# Mutations in a minibinder against an archaeal Nudix hydrolase domain-containing protein

The starting design was a 91-residue, mostly helical minibinder set against a Nudix hydrolase domain-containing protein from Archaea. Every structure and effect reported here came from computation, and none was measured.

Target sequence: MAKEMDKIVASGLVIVKDGKLLVSNDGKDNFFKIPGGKVKFGESLENCAIRELKEEAGFKGKIISKLPTLKLSKKPQTSEKMNIFLYHFMGEIENFKNNFNSFEHFGHKICWVKIDSLNKEDVAPNINFLREKGELK

Starting binder sequence: SDKAAVLEAFRAWRSVILELDALGEDEIDVSPETEARHEEKFGKLRAAMDVLARAPGSGEVQAQRRRFFESLFDSGLPSAATLRRQLEQLQ

A short binder strand and its flanking loops, from Asp26 to Val30, formed backbone hydrogen bonds with target Thr69, Lys71 and Ser73. The binder's first two helices covered the target's sheet around Val9, Phe85 and Tyr87, while its third lay against the loop bearing target Phe41. Each trial introduced binder mutations into the parent sequence, the best design up to that point.

## Ile28Gln + Phe69Val

The model indicated impaired binding for Ile28Gln + Phe69Val, and the pair was discarded. In the binder's strand, Gln28 kept isoleucine's backbone hydrogen bond and packing with target Lys71; in the third helix, Val69 still touched target Phe41. These contacts did not explain the loss, although neighbouring binder Asp29 no longer packed against target Lys133.

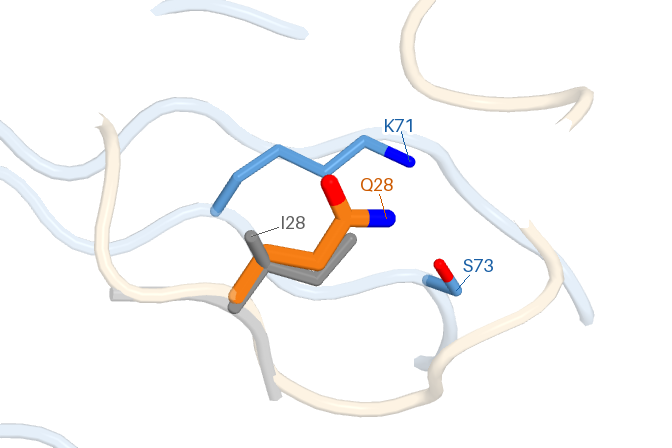
Ile28Gln beside target Lys71 and Ser73, with the old side chain gray, the new one orange and target residues blue. These views use one predicted model apiece and draw its polar contacts as dashes; the text counts only contacts that most of the models share.

## Arg14Glu + Met49Ala

Modelled together, Arg14Glu + Met49Ala appeared to enhance binding greatly, and this variant became the parent sequence. Arg14, in the binder's first helix, had held a positive charge next to target Lys7. Glutamate replaced that likely repulsion with a salt bridge, despite lying near target Glu4. In the second helix, Ala49 packed against target Phe41, which methionine had only grazed. Either change could have contributed.

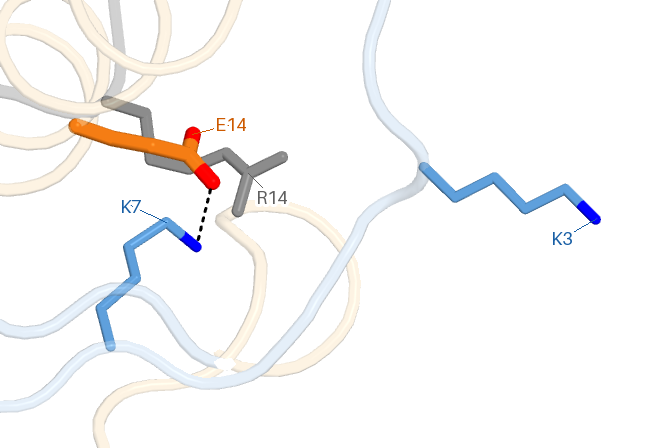
Arg14Glu with target Lys3 and Lys7.

## Leu20Phe + Asp29Gly

In the Leu20Phe + Asp29Gly variant, predicted binding was far weaker than in the parent sequence, which was retained. Phe20, in the first helix, met target Lys71 and Phe85 as leucine had, but binder Asp21 lost its salt bridge to that lysine. Gly29 gave up aspartate's packing against target Phe129 and Lys133 and its salt bridge to the latter. The bulkier ring may have disturbed its neighbours, or glycine may have loosened the binder's strand.

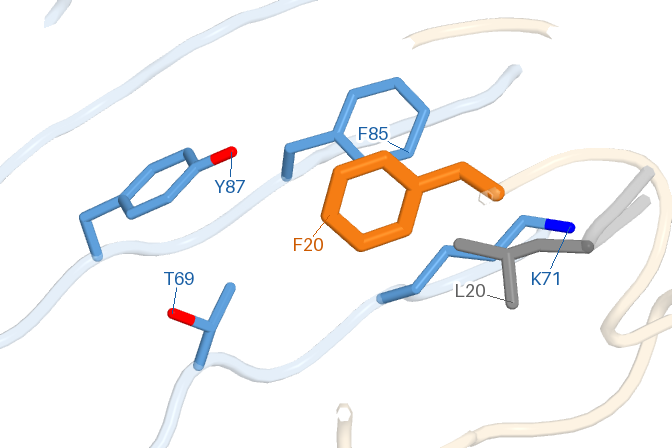
Leu20Phe with target Thr69, Lys71, Phe85 and Tyr87.

## Asp29Glu + Glu39Val

The Asp29Glu + Glu39Val variant was dropped, as it was predicted to bind less well. Glu29 preserved the contacts with target Phe129 and Lys133. In the second helix, Val39 packed against target Tyr87 but lacked glutamate's contact with target Leu45 and its backbone hydrogen bond to Tyr87. Removing a like charge near target Glu46 evidently did not make up for the other changes.

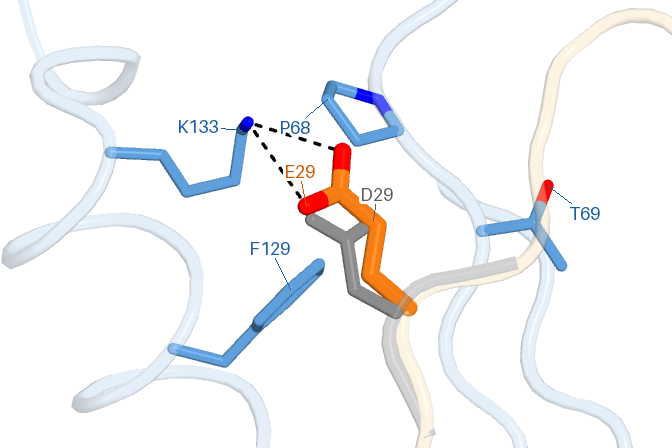
Asp29Glu with target Pro68, Thr69, Phe129 and Lys133.

## Val30Ser + Phe69Ile

Introduced into the parent sequence, Val30Ser + Phe69Ile produced a large predicted loss of binding and was rejected. Binder Val30, just past the strand, had hydrogen-bonded through its backbone to target Thr69 and nestled among Thr69, Leu70, Lys71 and Phe85; binder Phe69 had touched target Phe41. The variant could not be placed reliably on the target, so its contacts were unknown. A small, polar serine would plausibly fill the valine's site poorly.

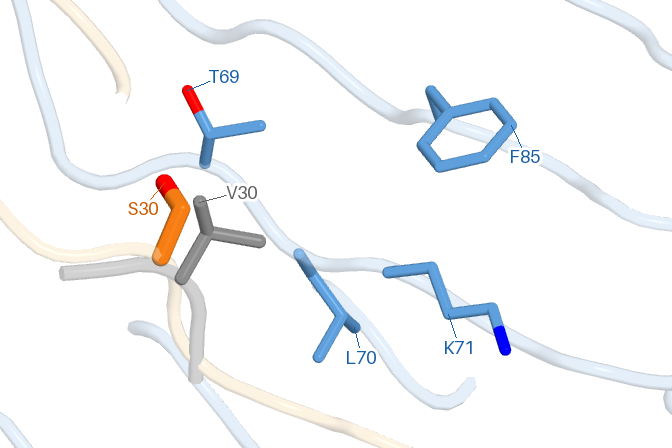
Val30Ser with target Thr69, Leu70, Lys71 and Phe85.

## Val30Phe + Asp74Gln

The prediction for Val30Phe + Asp74Gln was severely impaired binding, and the parent sequence stood. Phe30 touched target Thr69 and Phe85 but lost the backbone hydrogen bond and the packing with Leu70 and Lys71. In the third helix, Gln74 lacked the backbone hydrogen bond that aspartate had made to target Lys38. The whole binder shifted, perhaps because the ring was too large for the valine's space.

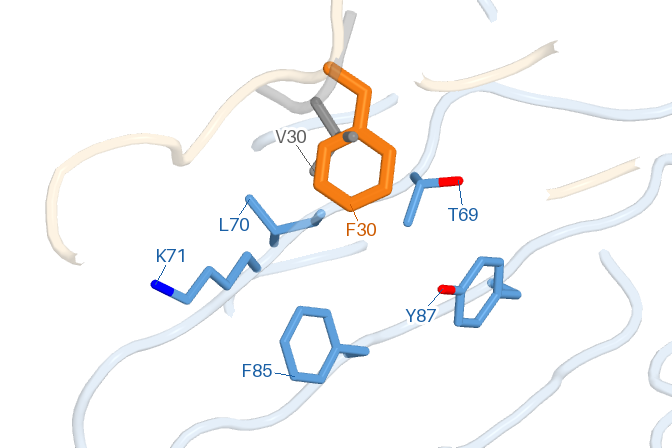
Val30Phe with target Thr69, Leu70, Lys71, Phe85 and Tyr87.

## Arg46Gln + Leu77Phe

Arg46Gln + Leu77Phe appeared in the model to enhance binding, and both were carried into the new parent sequence. In the second helix, Arg46 had hydrogen-bonded to the backbone of target Glu43. Glutamine, whose amide can both donate and accept, reached the backbones of target Lys40, Gly42 and Glu43 and packed against Phe41. In a binder loop, Phe77 kept leucine's backbone bond to target Lys7, added one to Asp6 and lay against the lysine. The two contributions were not separated.

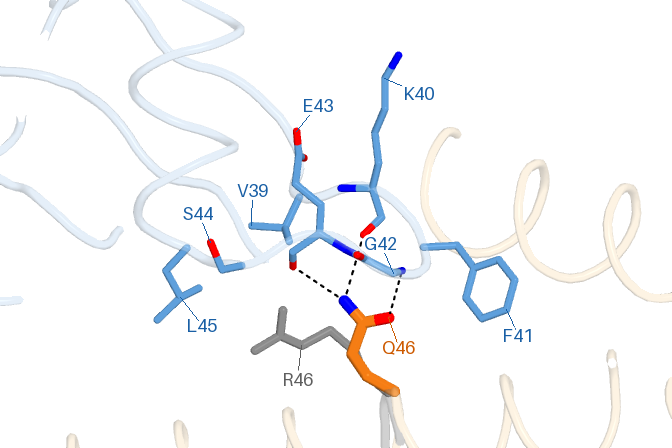
Arg46Gln with the target segment from Val39 to Leu45.

## Ser75Arg + Pro78Ser

With Ser75Arg + Pro78Ser, predicted binding was about as strong as in the parent sequence, and neither was adopted. Position 75, in the third helix, only skimmed the target with either side chain. In the following loop, Ser78 kept proline's hydrogen bond to target Lys7, a backbone interaction that need not depend on the side chain.

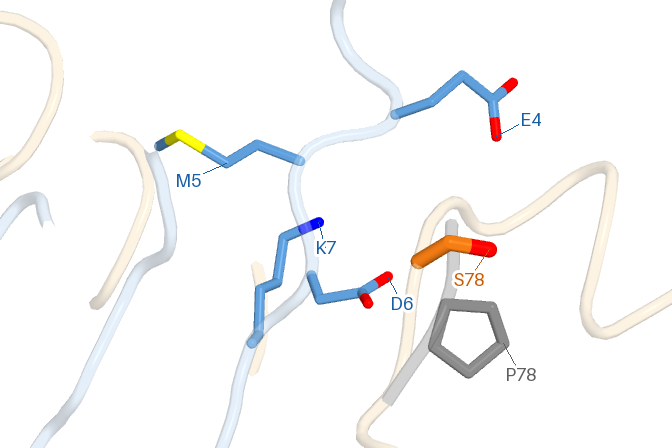
Pro78Ser with target Glu4, Met5, Asp6 and Lys7.

## Trp13Glu + Asp26Gln

The Trp13Glu + Asp26Gln variant offered no clear predicted gain or loss and was set aside. In the first helix, Glu13 gave up most of tryptophan's packing against target Lys7 and Val9. Gln26 lost the salt bridge to target Lys74 but held the backbone bond to Ser73, suggesting that the main chain mattered more in this binder loop.

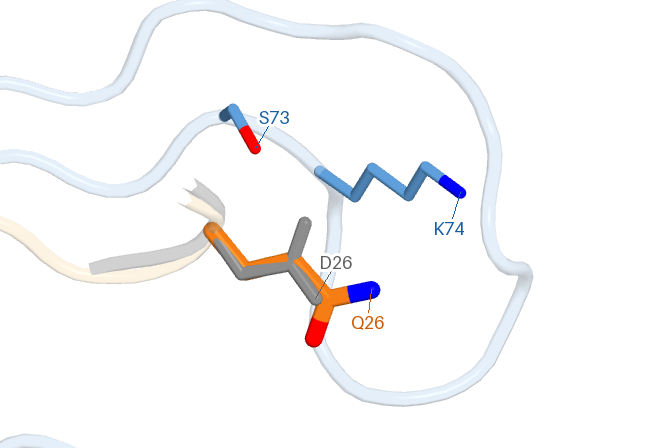
Asp26Gln with target Ser73 and Lys74.

## Val30Ile + Phe42Lys

Adding Val30Ile + Phe42Lys lowered predicted binding, so the pair was not kept. Ile30 retained the backbone bond to target Thr69 but no longer packed against Leu70 or Phe85. In the second helix, Lys42 still reached target Val9 but lost phenylalanine's contact with Val39. A poorer fit at position 30, a charge on a hydrophobic patch, or both may have been responsible.

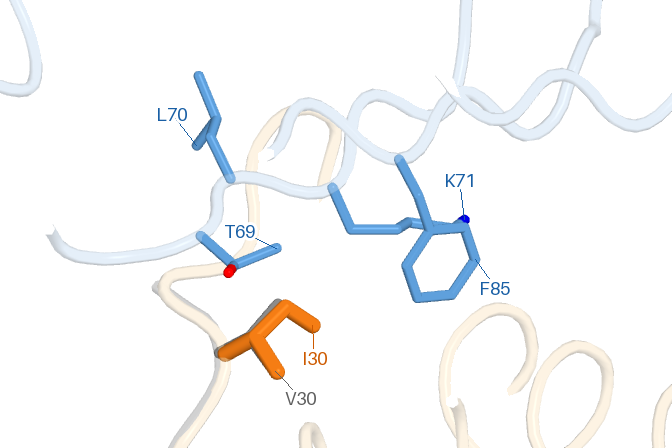
Val30Ile with target Thr69, Leu70, Lys71 and Phe85.

## Asp29Ala + Ser75Arg

The model returned essentially unaltered binding for Asp29Ala + Ser75Arg, and the parent sequence remained. Ala29 touched target Phe129 but lost the salt bridge to Lys133, while Arg75 again made little contact. That bridge therefore seemed dispensable, pointing to glycine or Leu20Phe as the likelier source of the earlier loss with Leu20Phe + Asp29Gly.

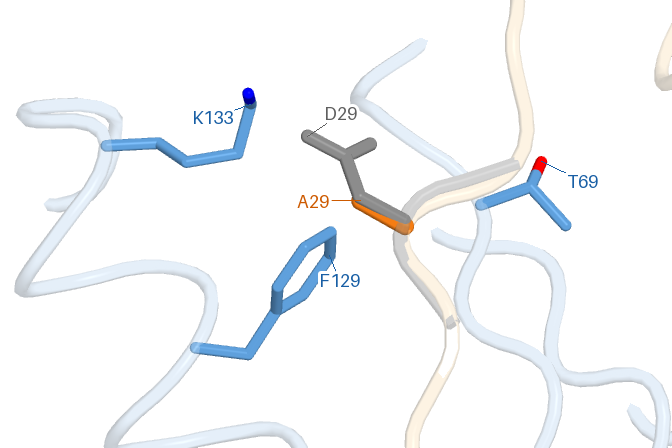
Asp29Ala with target Thr69, Phe129 and Lys133.

## Val30Gln + Phe77Tyr

When modelled, Val30Gln + Phe77Tyr appeared to impair binding sharply and was discarded. Gln30 hydrogen-bonded to target Thr69, but valine's main-chain pairing with that residue and its packing against Leu70 were gone. Tyr77 still lay against target Lys7, without the backbone bonds to Asp6 and Lys7. Backbone pairing thus suffered at two separate sites, and either could have accounted for the loss.

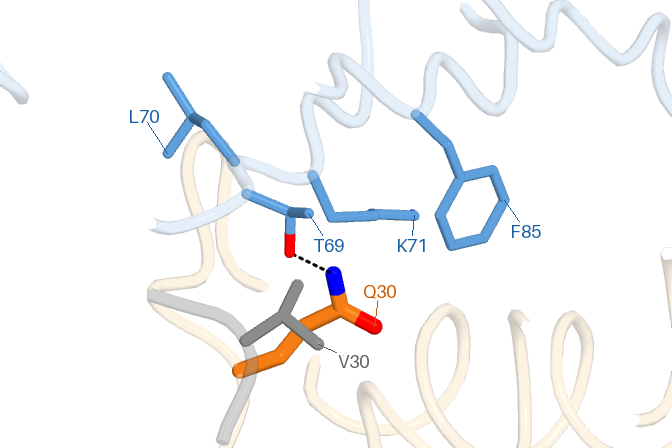
Val30Gln with target Thr69, Leu70, Lys71 and Phe85.

## Asp21Trp + Gly76Phe

The Asp21Trp + Gly76Phe variant was expected to bind about as well as the parent sequence and was not adopted. In the first helix, Trp21 exchanged salt bridges to target Lys71 and Lys81 for packing against Glu4, Ser73 and Lys81. Loop residue Phe76 reached target Asp6, Ile8 and Met82, where glycine had made only marginal contact. The added packing may simply have offset the lost charge pairs.

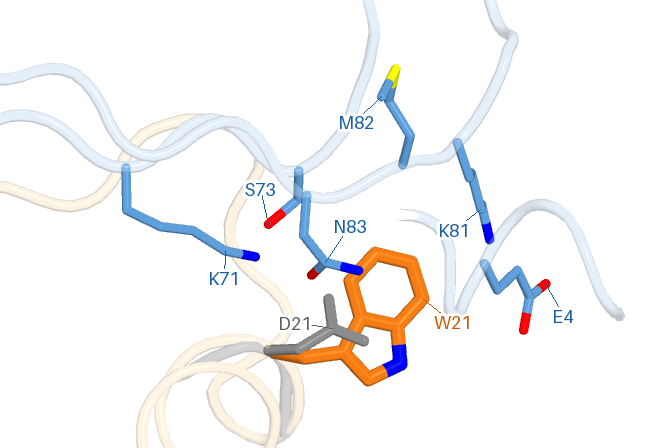
Asp21Trp with target Glu4, Lys71, Ser73, Lys81, Met82 and Asn83.

## Trp13Tyr + Asp74Tyr

Trp13Tyr + Asp74Tyr brought no real predicted gain or loss and was left out. Tyr13 kept the contact with target Val9 but not Lys7, again suggesting that tryptophan was not essential. Tyr74 preserved aspartate's backbone hydrogen bond to target Lys38, so an acidic side chain seemed unnecessary there.

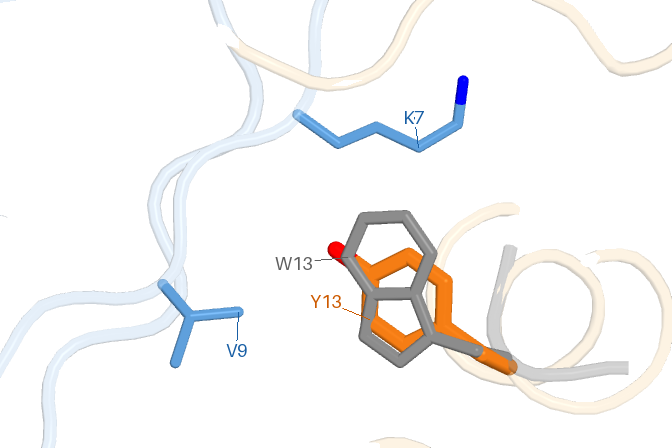
Trp13Tyr with target Lys7 and Val9.

## Ala49Ser + Glu70Gly

Placed in the parent sequence, Ala49Ser + Glu70Gly produced almost no net change in computed binding and was not retained. Ser49, similar in size to alanine, still packed against target Phe41. In the third helix, Gly70 largely withdrew from that ring, as did binder Arg66. The remaining residues around it apparently sufficed.

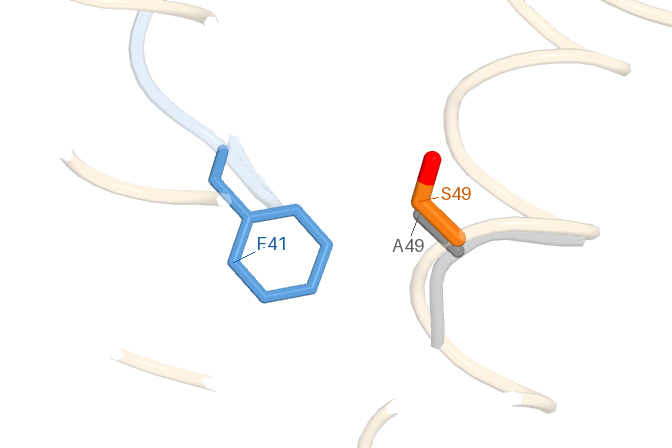
Ala49Ser with target Phe41.

## Glu27Asp + Phe69Ser

The modelled result for Glu27Asp + Phe69Ser was little-changed binding, so the parent sequence was kept. In the strand, Asp27 still packed against target Leu72 and gained a hydrogen bond to the Ser73 backbone, while binder Asp26 lost its own. Ser69 remained in contact with target Phe41. This tolerance suggested, without proving, that the earlier losses involving position 69 owed more to Ile28Gln and Val30Ser.

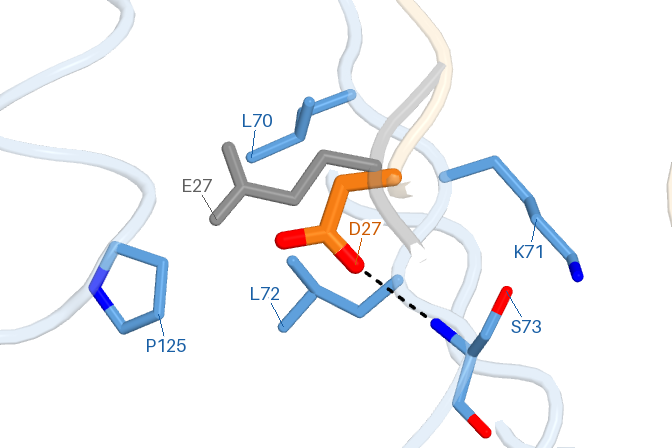
Glu27Asp with target Leu70, Lys71, Leu72, Ser73 and Pro125.

## The final design

The best design overall carried Arg14Glu + Met49Ala + Arg46Gln + Leu77Phe. It was predicted to bind far better than the starting design, and its interface was modelled with confidence.

Final binder sequence: SDKAAVLEAFRAWESVILELDALGEDEIDVSPETEARHEEKFGKLQAAADVLARAPGSGEVQAQRRRFFESLFDSGFPSAATLRRQLEQLQ

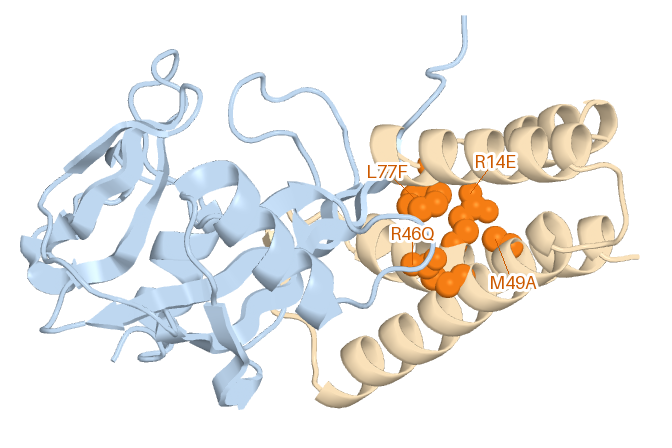
The final complex, with the target pale blue, the binder pale orange and the side chains that differ from the start as orange spheres.

## What the target wants from a binder

Because mutations came in pairs, the preferences at single positions remained inferences. The predictions favored backbone pairing along target Thr69 to Ser73, with a compact, hydrophobic valine at binder position 30. Every variant that replaced it fared worse, whether the substitute was smaller, larger or polar. They also supported keeping the binder's hydrophobic Leu20, Ile28 and Phe42 against target Phe85, Lys71 and Val9, respectively.

Near target Lys7, the predictions favored an acidic residue at binder position 14 and phenylalanine at 77, with its backbone bonds intact. Around target Phe41, they favored a small residue at binder position 49 and glutamine at 46 to hydrogen-bond with the loop's backbone.

Binder positions 13, 21, 26, 27, 69, 70, 74, 75, 76 and 78 each accepted at least one substitution, as did 29 with alanine, and several salt bridges appeared expendable. The modelled results argued against a positive charge facing target Lys7, glycine in the binder's strand, lysine on the patch at target Val9 and Val39, and changes that disrupted the backbone pairing at target Thr69.